The target is a TonB C-terminal domain-containing protein from Myxococcota.

Target sequence: MRARQCLCAAGLVLLAGCAHGSSSSAKASARQAVVEAKLPELQSCWSELPADQRTRAGSLLFAVDIRRNGAVDWVTLEVDELGVPALSACAVRRIKRWRFPEDRRQTIQFGVGFAP

Starting nanobody, numbered sequentially along the chain: QVQLVESGGGSVQAGGSLRLSCAASGKTDSIFLLGWFRQAPGKEREGVAALIRSTGSTYYADSVKGRFTVSLDNAKNTVYLQMNSLKPEDTALYYCAARDRMGFYGGVGEVPWYWGQGTQVTVSA

A model of the two together, with the target as the first chain:
Amino acid sequence: MRARQCLCAAGLVLLAGCAHGSSSSAKASARQAVVEAKLPELQSCWSELPADQRTRAGSLLFAVDIRRNGAVDWVTLEVDELGVPALSACAVRRIKRWRFPEDRRQTIQFGVGFAP
Amino acid sequence: QVQLVESGGGSVQAGGSLRLSCAASGKTDSIFLLGWFRQAPGKEREGVAALIRSTGSTYYADSVKGRFTVSLDNAKNTVYLQMNSLKPEDTALYYCAARDRMGFYGGVGEVPWYWGQGTQVTVSA
Repeated sequence: MRARQCLCAAGLVLLAGCAHGSSSSAKASARQAVVEAKLPELQSCWSELPADQRTRAGSLLFAVDIRRNGAVDWVTLEVDELGVPALSACAVRRIKRWRFPEDRRQTIQFGVGFAP
Repeated sequence: QVQLVESGGGSVQAGGSLRLSCAASGKTDSIFLLGWFRQAPGKEREGVAALIRSTGSTYYADSVKGRFTVSLDNAKNTVYLQMNSLKPEDTALYYCAARDRMGFYGGVGEVPWYWGQGTQVTVSA
């Protein structure tokens, strides 16, 4: 299984790690594309922090519960290596407004790394 | 292999309270998150409350904040939903749900859930 996904913007990366070779659909690829297109919103959450809160590298792991109509029902922060409440609150607010392609109800997970 | 069995549903007048229970059995040591979903007639299933086992962190839908409380008894592997100030719009089939810890970061991946069979809650006006 290949578990590599690294796309660096300054201070932001979509963490590597992988789903193995399970059947994927065009919908699964489209959901990944939504996350990748919206990463700049999470970068904004990081860059708007006071400088003294942007001094460590670390990762946040989100689980996002998506309704059949593509709306986000809720977001849980499952791993928080940074412990910066302003960052995680900002990220959750942004993710809650994301829209995904219509599909069956499901929960997805993704991680985001931040670095100074 | 996790089995979830709900209990505690029933009928109650608006303003009343109910406490739901969900007993988890099987390979429960790997459970990372336990929670509750509900499905009202004619609506899609929605998340209600969840608890991360290792930290005790809790999450609530906006519609139930301040009225519902999720809690866990680790010794009994039982998650509870205390529902106070019940409203007719809380009428739904309530499902216990659980999820294992994912062993990796990266990419976007679907997360599987274990589901109970549901317990009915009916709130009369």

All structures and binding outcomes here are computed predictions, not measurements.

Would mutating Gly109 to Val in CDR3 make this binder worse or better at binding? Better, by prediction. Both residues form a backbone hydrogen bond with target Gln109, so the contacts do not explain the gain, though valine may favor an extended backbone. This candidate becomes the reference, the best design so far, on which the next is built.

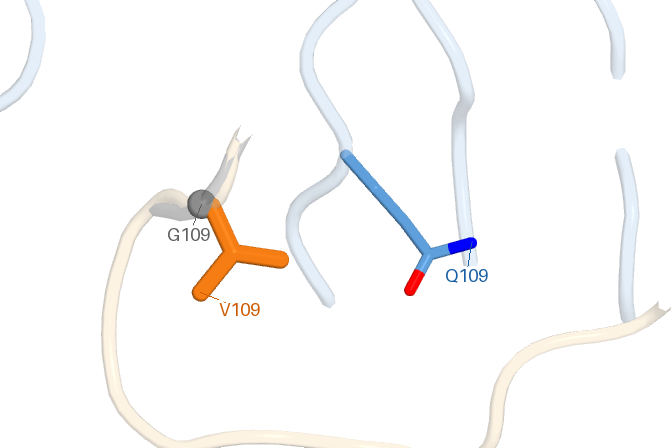
Gly109 to Val beside target Gln109, with the old side chain gray, the new one orange and target residues blue. In every panel, a dashed line is a polar contact in that particular model; the text counts only contacts that most of the models share.

Will Val111 to Gln in CDR3 let the binder engage the target more strongly? No, far less strongly in the model. Valine pairs its backbone with target Thr107 and rests against the strand from Thr107 to Gln109. With glutamine, no reliable bound arrangement emerges, suggesting a need for a compact, nonpolar side chain.

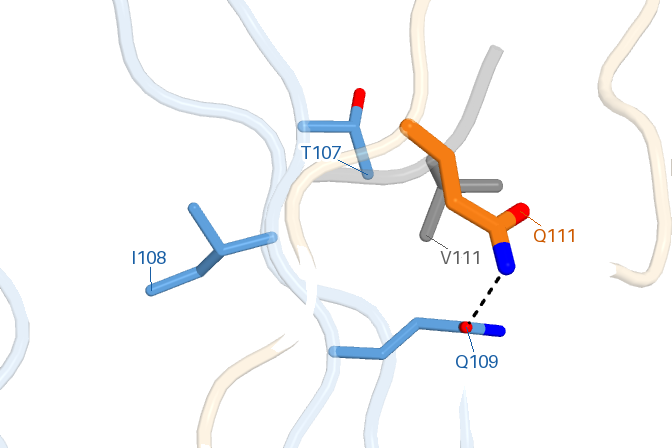
Val111 to Gln, with target Thr107, Ile108 and Gln109.

Would Val108 to Ile in CDR3 make a stronger or a weaker candidate? Weaker, the prediction suggests. Both residues nestle against target Gln32, Val35 and Ile108, between helix and strand, but isoleucine loses the backbone hydrogen bond to Gln32. Its extra carbon may push the loop outward.

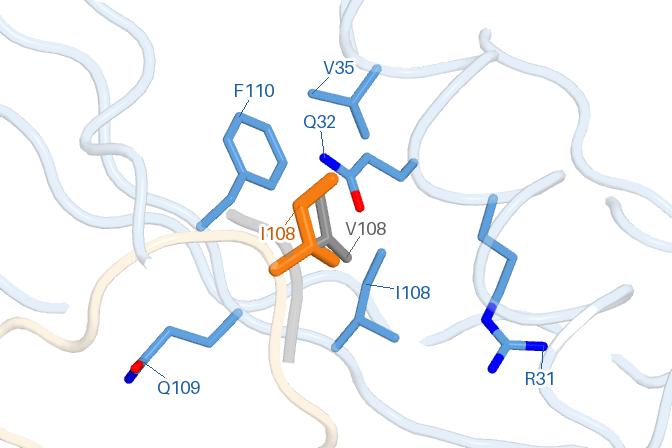
Val108 to Ile, with target Gln32, Val35 and Ile108.

Compared with the reference, does Val108 to Tyr improve binding? No, predicted binding declines sharply. Where valine fits against the target's helix and strand, tyrosine leaves the model unable to place the binder with confidence. The ring is probably too large.

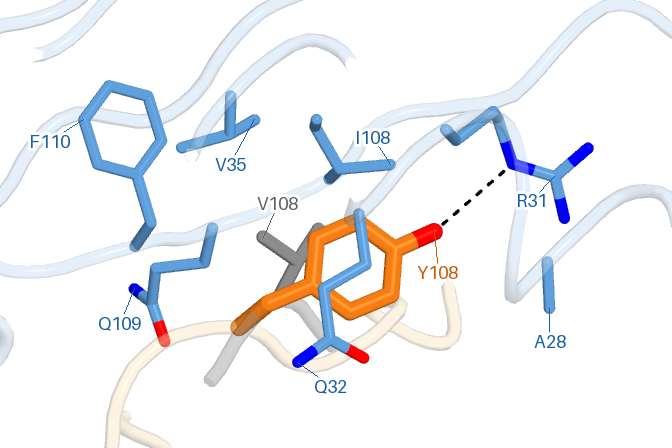
Val108 to Tyr, with target Arg31, Gln32, Val35 and Ile108.

Would Phe32 to His in CDR1, with Arg101 to Leu and Phe104 to Gly in CDR3, make binding worse or better? Better, as modelled. Histidine keeps phenylalanine's contact with target Glu78 and adds hydrogen bonds to its side chain and backbone. Leucine settles on target Leu61 and Val79, where arginine only grazed Val79. Glycine gives up phenylalanine's contacts with target Leu15, Ser59, Leu61 and Val79. Credit cannot be divided, and all three mutations enter the reference.

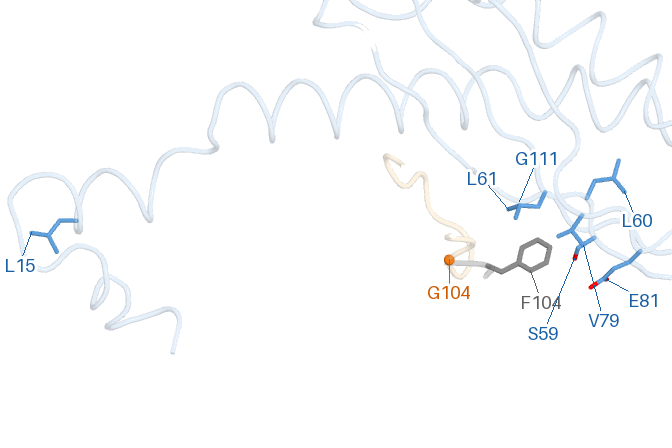
Phe104 to Gly, with target Leu15, Ser59, Leu61 and Val79.

Will Leu33 to Tyr in CDR1 strengthen engagement? No, it is predicted to weaken it. Leucine lies against target Thr76, whereas tyrosine merely brushes Glu78. The binder's His32 also loses its hydrogen bond to that glutamate's side chain, so tyrosine may unsettle its neighbor.

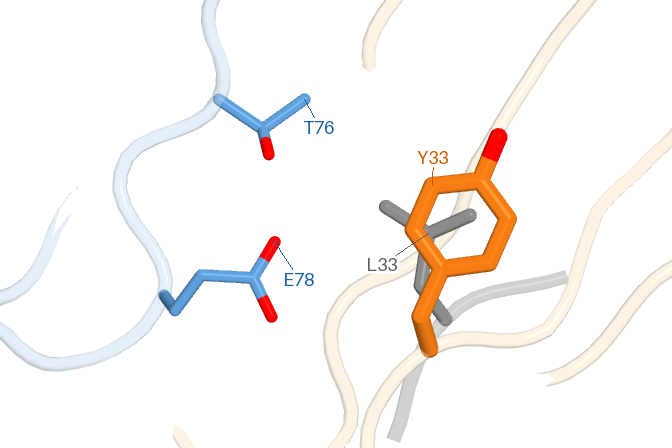
Leu33 to Tyr, with target Thr76 and Glu78.

Would Asp100 to Pro with Gly104 to Ser, both in CDR3, make a stronger or a weaker candidate? Stronger, by prediction. Proline's backbone accepts a hydrogen bond from target Gln109, which aspartate hardly reached. Serine lightly touches target Leu61, Phe110 and Gly111, where glycine had no lasting contact, and the binder's Tyr105 gains target Val112 and Gly113. Either mutation could steady the loop, and both are carried forward.

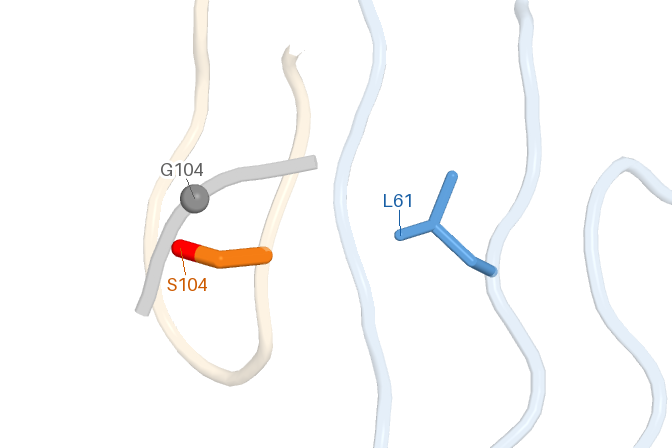
Gly104 to Ser, with target Leu61.

Does Met102 to Gly in CDR3 improve on the reference? No, computed binding declines. The backbone hydrogen bond to target Gln109 survives, but the binder's Pro100 loses its own, and Arg99 and Tyr105 lose their packing against target Thr107 and Val112, respectively. Glycine may leave the loop too flexible.

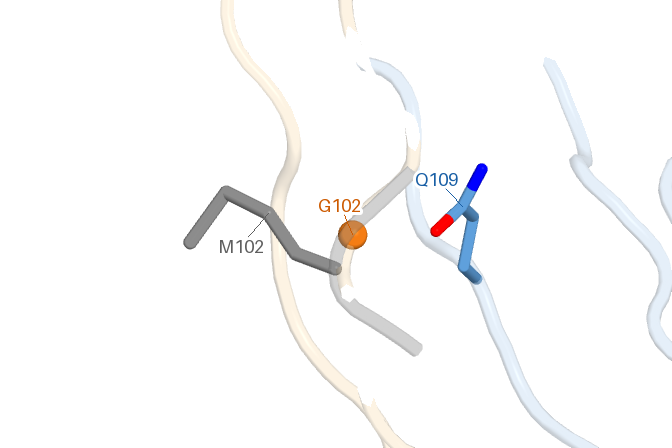
Met102 to Gly, with target Gln109.

Would Ile52 to Arg in CDR2 make binding worse or better? Far worse, the model predicts. Isoleucine only skims target Leu77 and Glu78, while arginine hydrogen-bonds to the backbone of both. However, the binder's His32 and Tyr59 lose their bonds to that same backbone, so arginine appears to displace established partners.

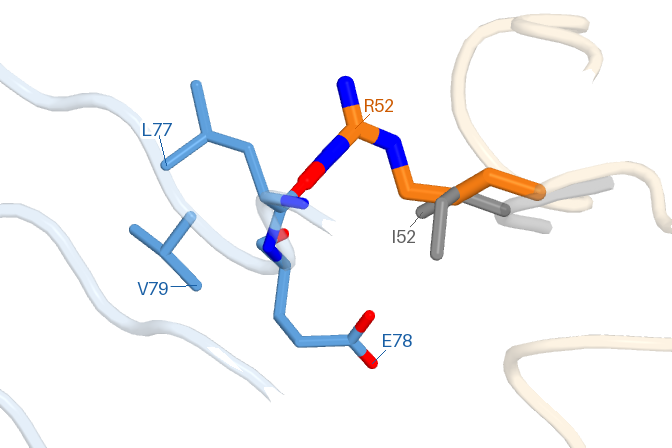
Ile52 to Arg, with target Leu77, Glu78 and Val79.

Will Val109 to Ile let the binder engage more strongly? No, much less strongly, by prediction. Backbone pairing with target Gln109 persists, but the binder's Pro100 loses its bond to that residue, Tyr105 shifts off target Val112, and Tyr59 leaves target Trp74. The added bulk may shift the fit in this setting.

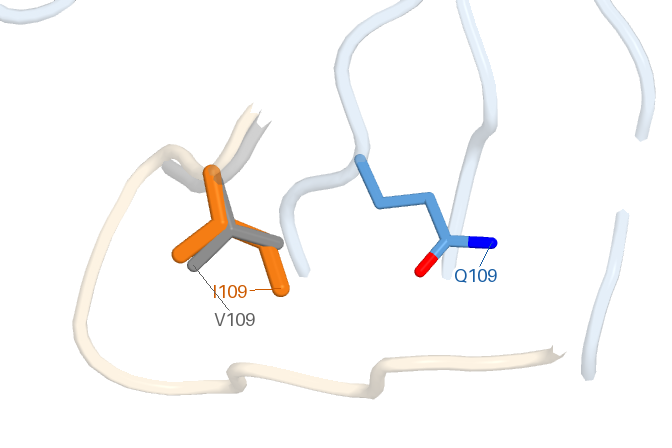
Val109 to Ile, with target Gln109.

Would Tyr105 to Phe with Glu110 to Gln, both in CDR3, make a stronger or a weaker candidate? Weaker, as computed. Phenylalanine keeps target Val112 but trades Gly113 for Ser59 and Gly111. Glutamine still touches target Gln106 but loses glutamate's salt bridge to target Arg104. The missing charge is a plausible cause, though it is not isolated.

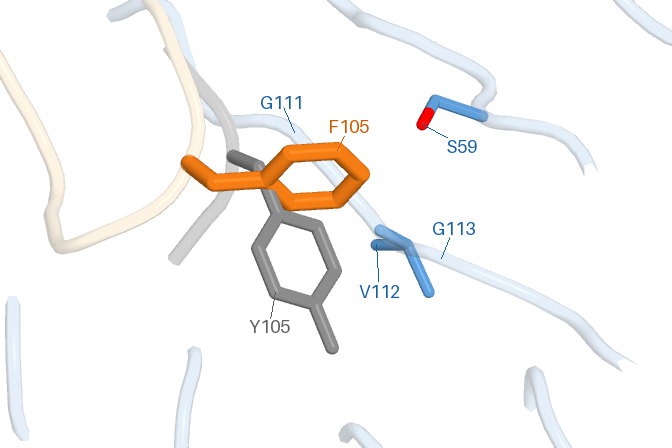
Tyr105 to Phe, with target Ser59, Gly111, Val112 and Gly113.

Compared with the reference, does Leu33 to Phe with Val109 to Ile improve binding? No, predicted binding is on a par, and the reference stands. Phenylalanine leans on target Trp74, where leucine only grazed Thr76 and Glu78, and isoleucine retains the backbone bond to target Gln109. Since isoleucine alone is so costly, phenylalanine appears to compensate, perhaps through that aromatic contact.

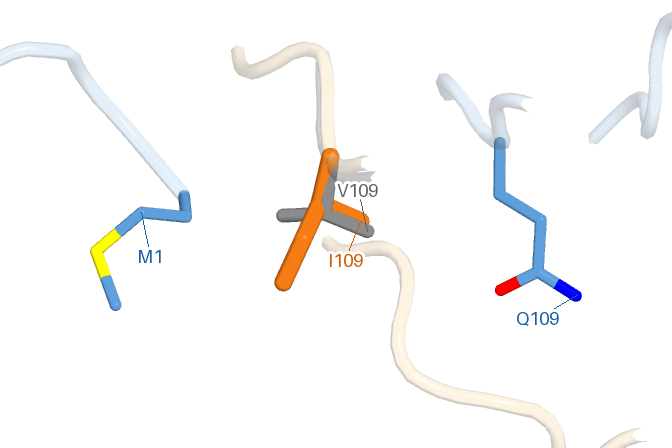
Val109 to Ile, with target Met1 and Gln109.

Would Ser104 to Gly with Glu110 to Tyr make binding worse or better? Far worse, in the model. Glycine drops serine's light contacts, while tyrosine lies against target Arg104 and Gln106 without glutamate's salt bridge. The binder's Pro100 and Tyr105 also lose contacts along the target strand. Either mutation could be responsible.

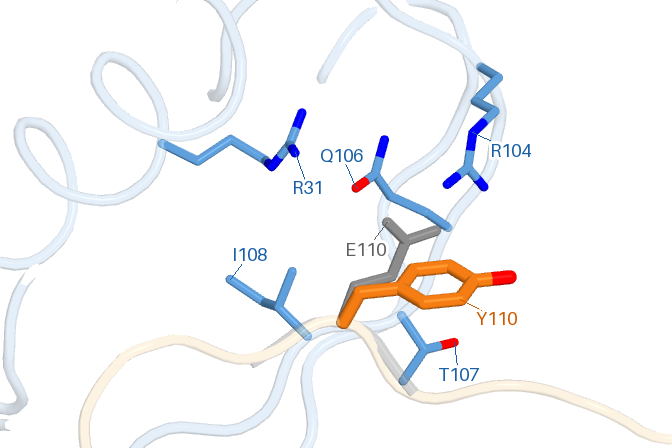
Glu110 to Tyr, with target Arg104 and Gln106.

Will Leu101 to Gln, Tyr105 to Leu and Val108 to Leu together strengthen engagement? No, they are predicted to weaken it greatly. Gln101 keeps target Leu61 but loses Glu78, and Leu105 keeps target Val112 but loses Gly113. The binder's Leu108 reaches target Phe110 but abandons Gln32. This echoes the earlier enlargements of valine, although blame cannot be assigned to one mutation.

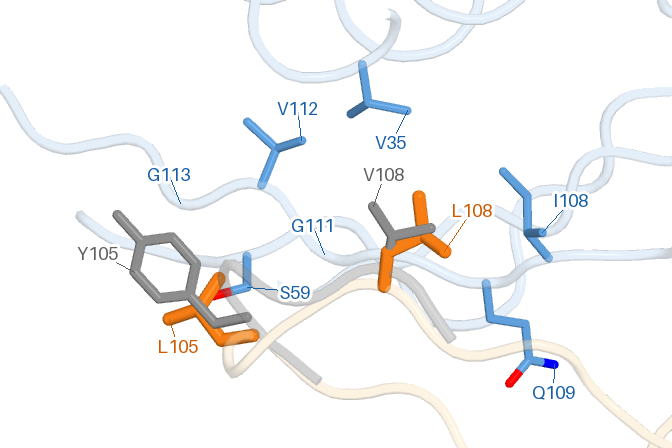
Val108 to Leu and Tyr105 to Leu, with target Val35, Ile108 and Val112.

Would Tyr105 to Leu with Gly107 to Ala in CDR3 make a stronger or a weaker candidate? Stronger, the model suggests. Leucine covers target Gly111 and Val112 in place of Val112 and Gly113. Alanine keeps glycine's faint contacts, while the binder's Gly106 gains a backbone hydrogen bond to target Gln32, hinting at a better-seated turn. Both mutations join the reference, and Leu105 is evidently acceptable in this company.

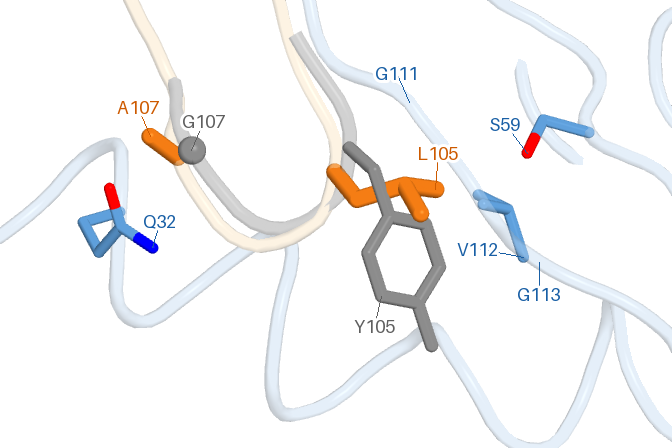
Tyr105 to Leu and Gly107 to Ala, with target Gln32, Gly111 and Val112.

Does Thr55 to Asn in CDR2 improve on the reference? No, modelled binding is about the same. Neither polar residue makes a persistent contact with the target, which probably explains the indifference. Threonine stays.

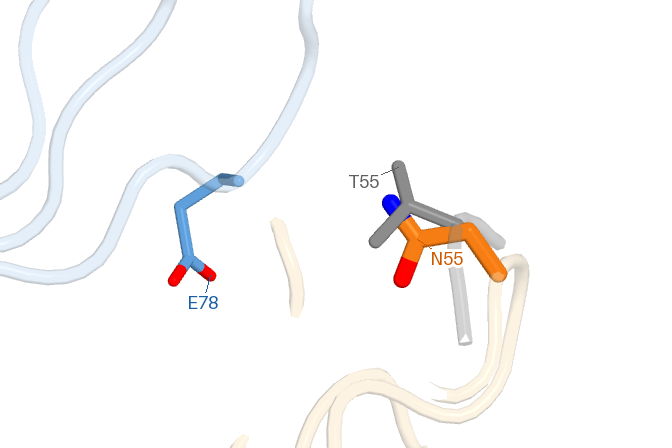
Thr55 to Asn, with target Glu78.

Would Pro100 to Phe with Leu101 to Asn make binding worse or better? Much worse, by prediction. Phenylalanine loses proline's backbone bond to target Gln109, and asparagine makes only glancing contacts where leucine covered target Leu61, Glu78 and Val79. Lost rigidity and lost hydrophobic packing may both contribute.

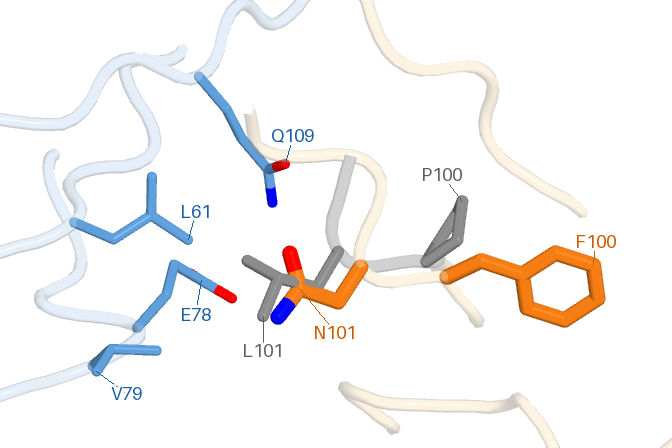
Pro100 to Phe and Leu101 to Asn, with target Leu61, Glu78, Val79 and Gln109.

The best design overall carries Phe32 to His, Asp100 to Pro, Arg101 to Leu, Phe104 to Ser, Tyr105 to Leu, Gly107 to Ala and Gly109 to Val. It is predicted to bind far better than the start, with a confidently modelled interface.

Final sequence: QVQLVESGGGSVQAGGSLRLSCAASGKTDSIHLLGWFRQAPGKEREGVAALIRSTGSTYYADSVKGRFTVSLDNAKNTVYLQMNSLKPEDTALYYCAARPLMGSLGAVVEVPWYWGQGTQVTVSA

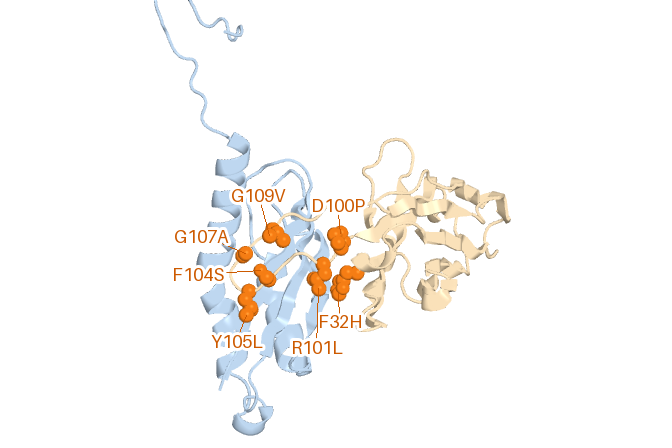
The whole final complex, with the target pale blue, the binder pale orange and side chains that differ from the start as orange spheres.

What, then, does this target want? The predictions favor a CDR3 that hydrogen-bonds through its backbone to the target strand at Thr107, Gln109 and Gly111. On the binder, that goes with compact valines at 108, 109 and 111, a loop probably steadied by Pro100 and Met102, and a small residue at 104. They also favor nonpolar leucines, at 101 against target Leu61 and Val79 and at 105 against target Val112. Polar partners complete the interface: the binder's Glu110 meets target Arg104, His32 and Arg99 meet target Glu78, and Tyr59 bonds to the backbone of target Leu77.

The predictions disfavor extra bulk at binder position 108, isoleucine at 109 without a compensating change, glutamine at 111, glycine at 102, tyrosine at 33 and arginine at 52. Removing the charge at 110 or making 101 small and polar also looks risky, though that evidence comes only from combined mutations.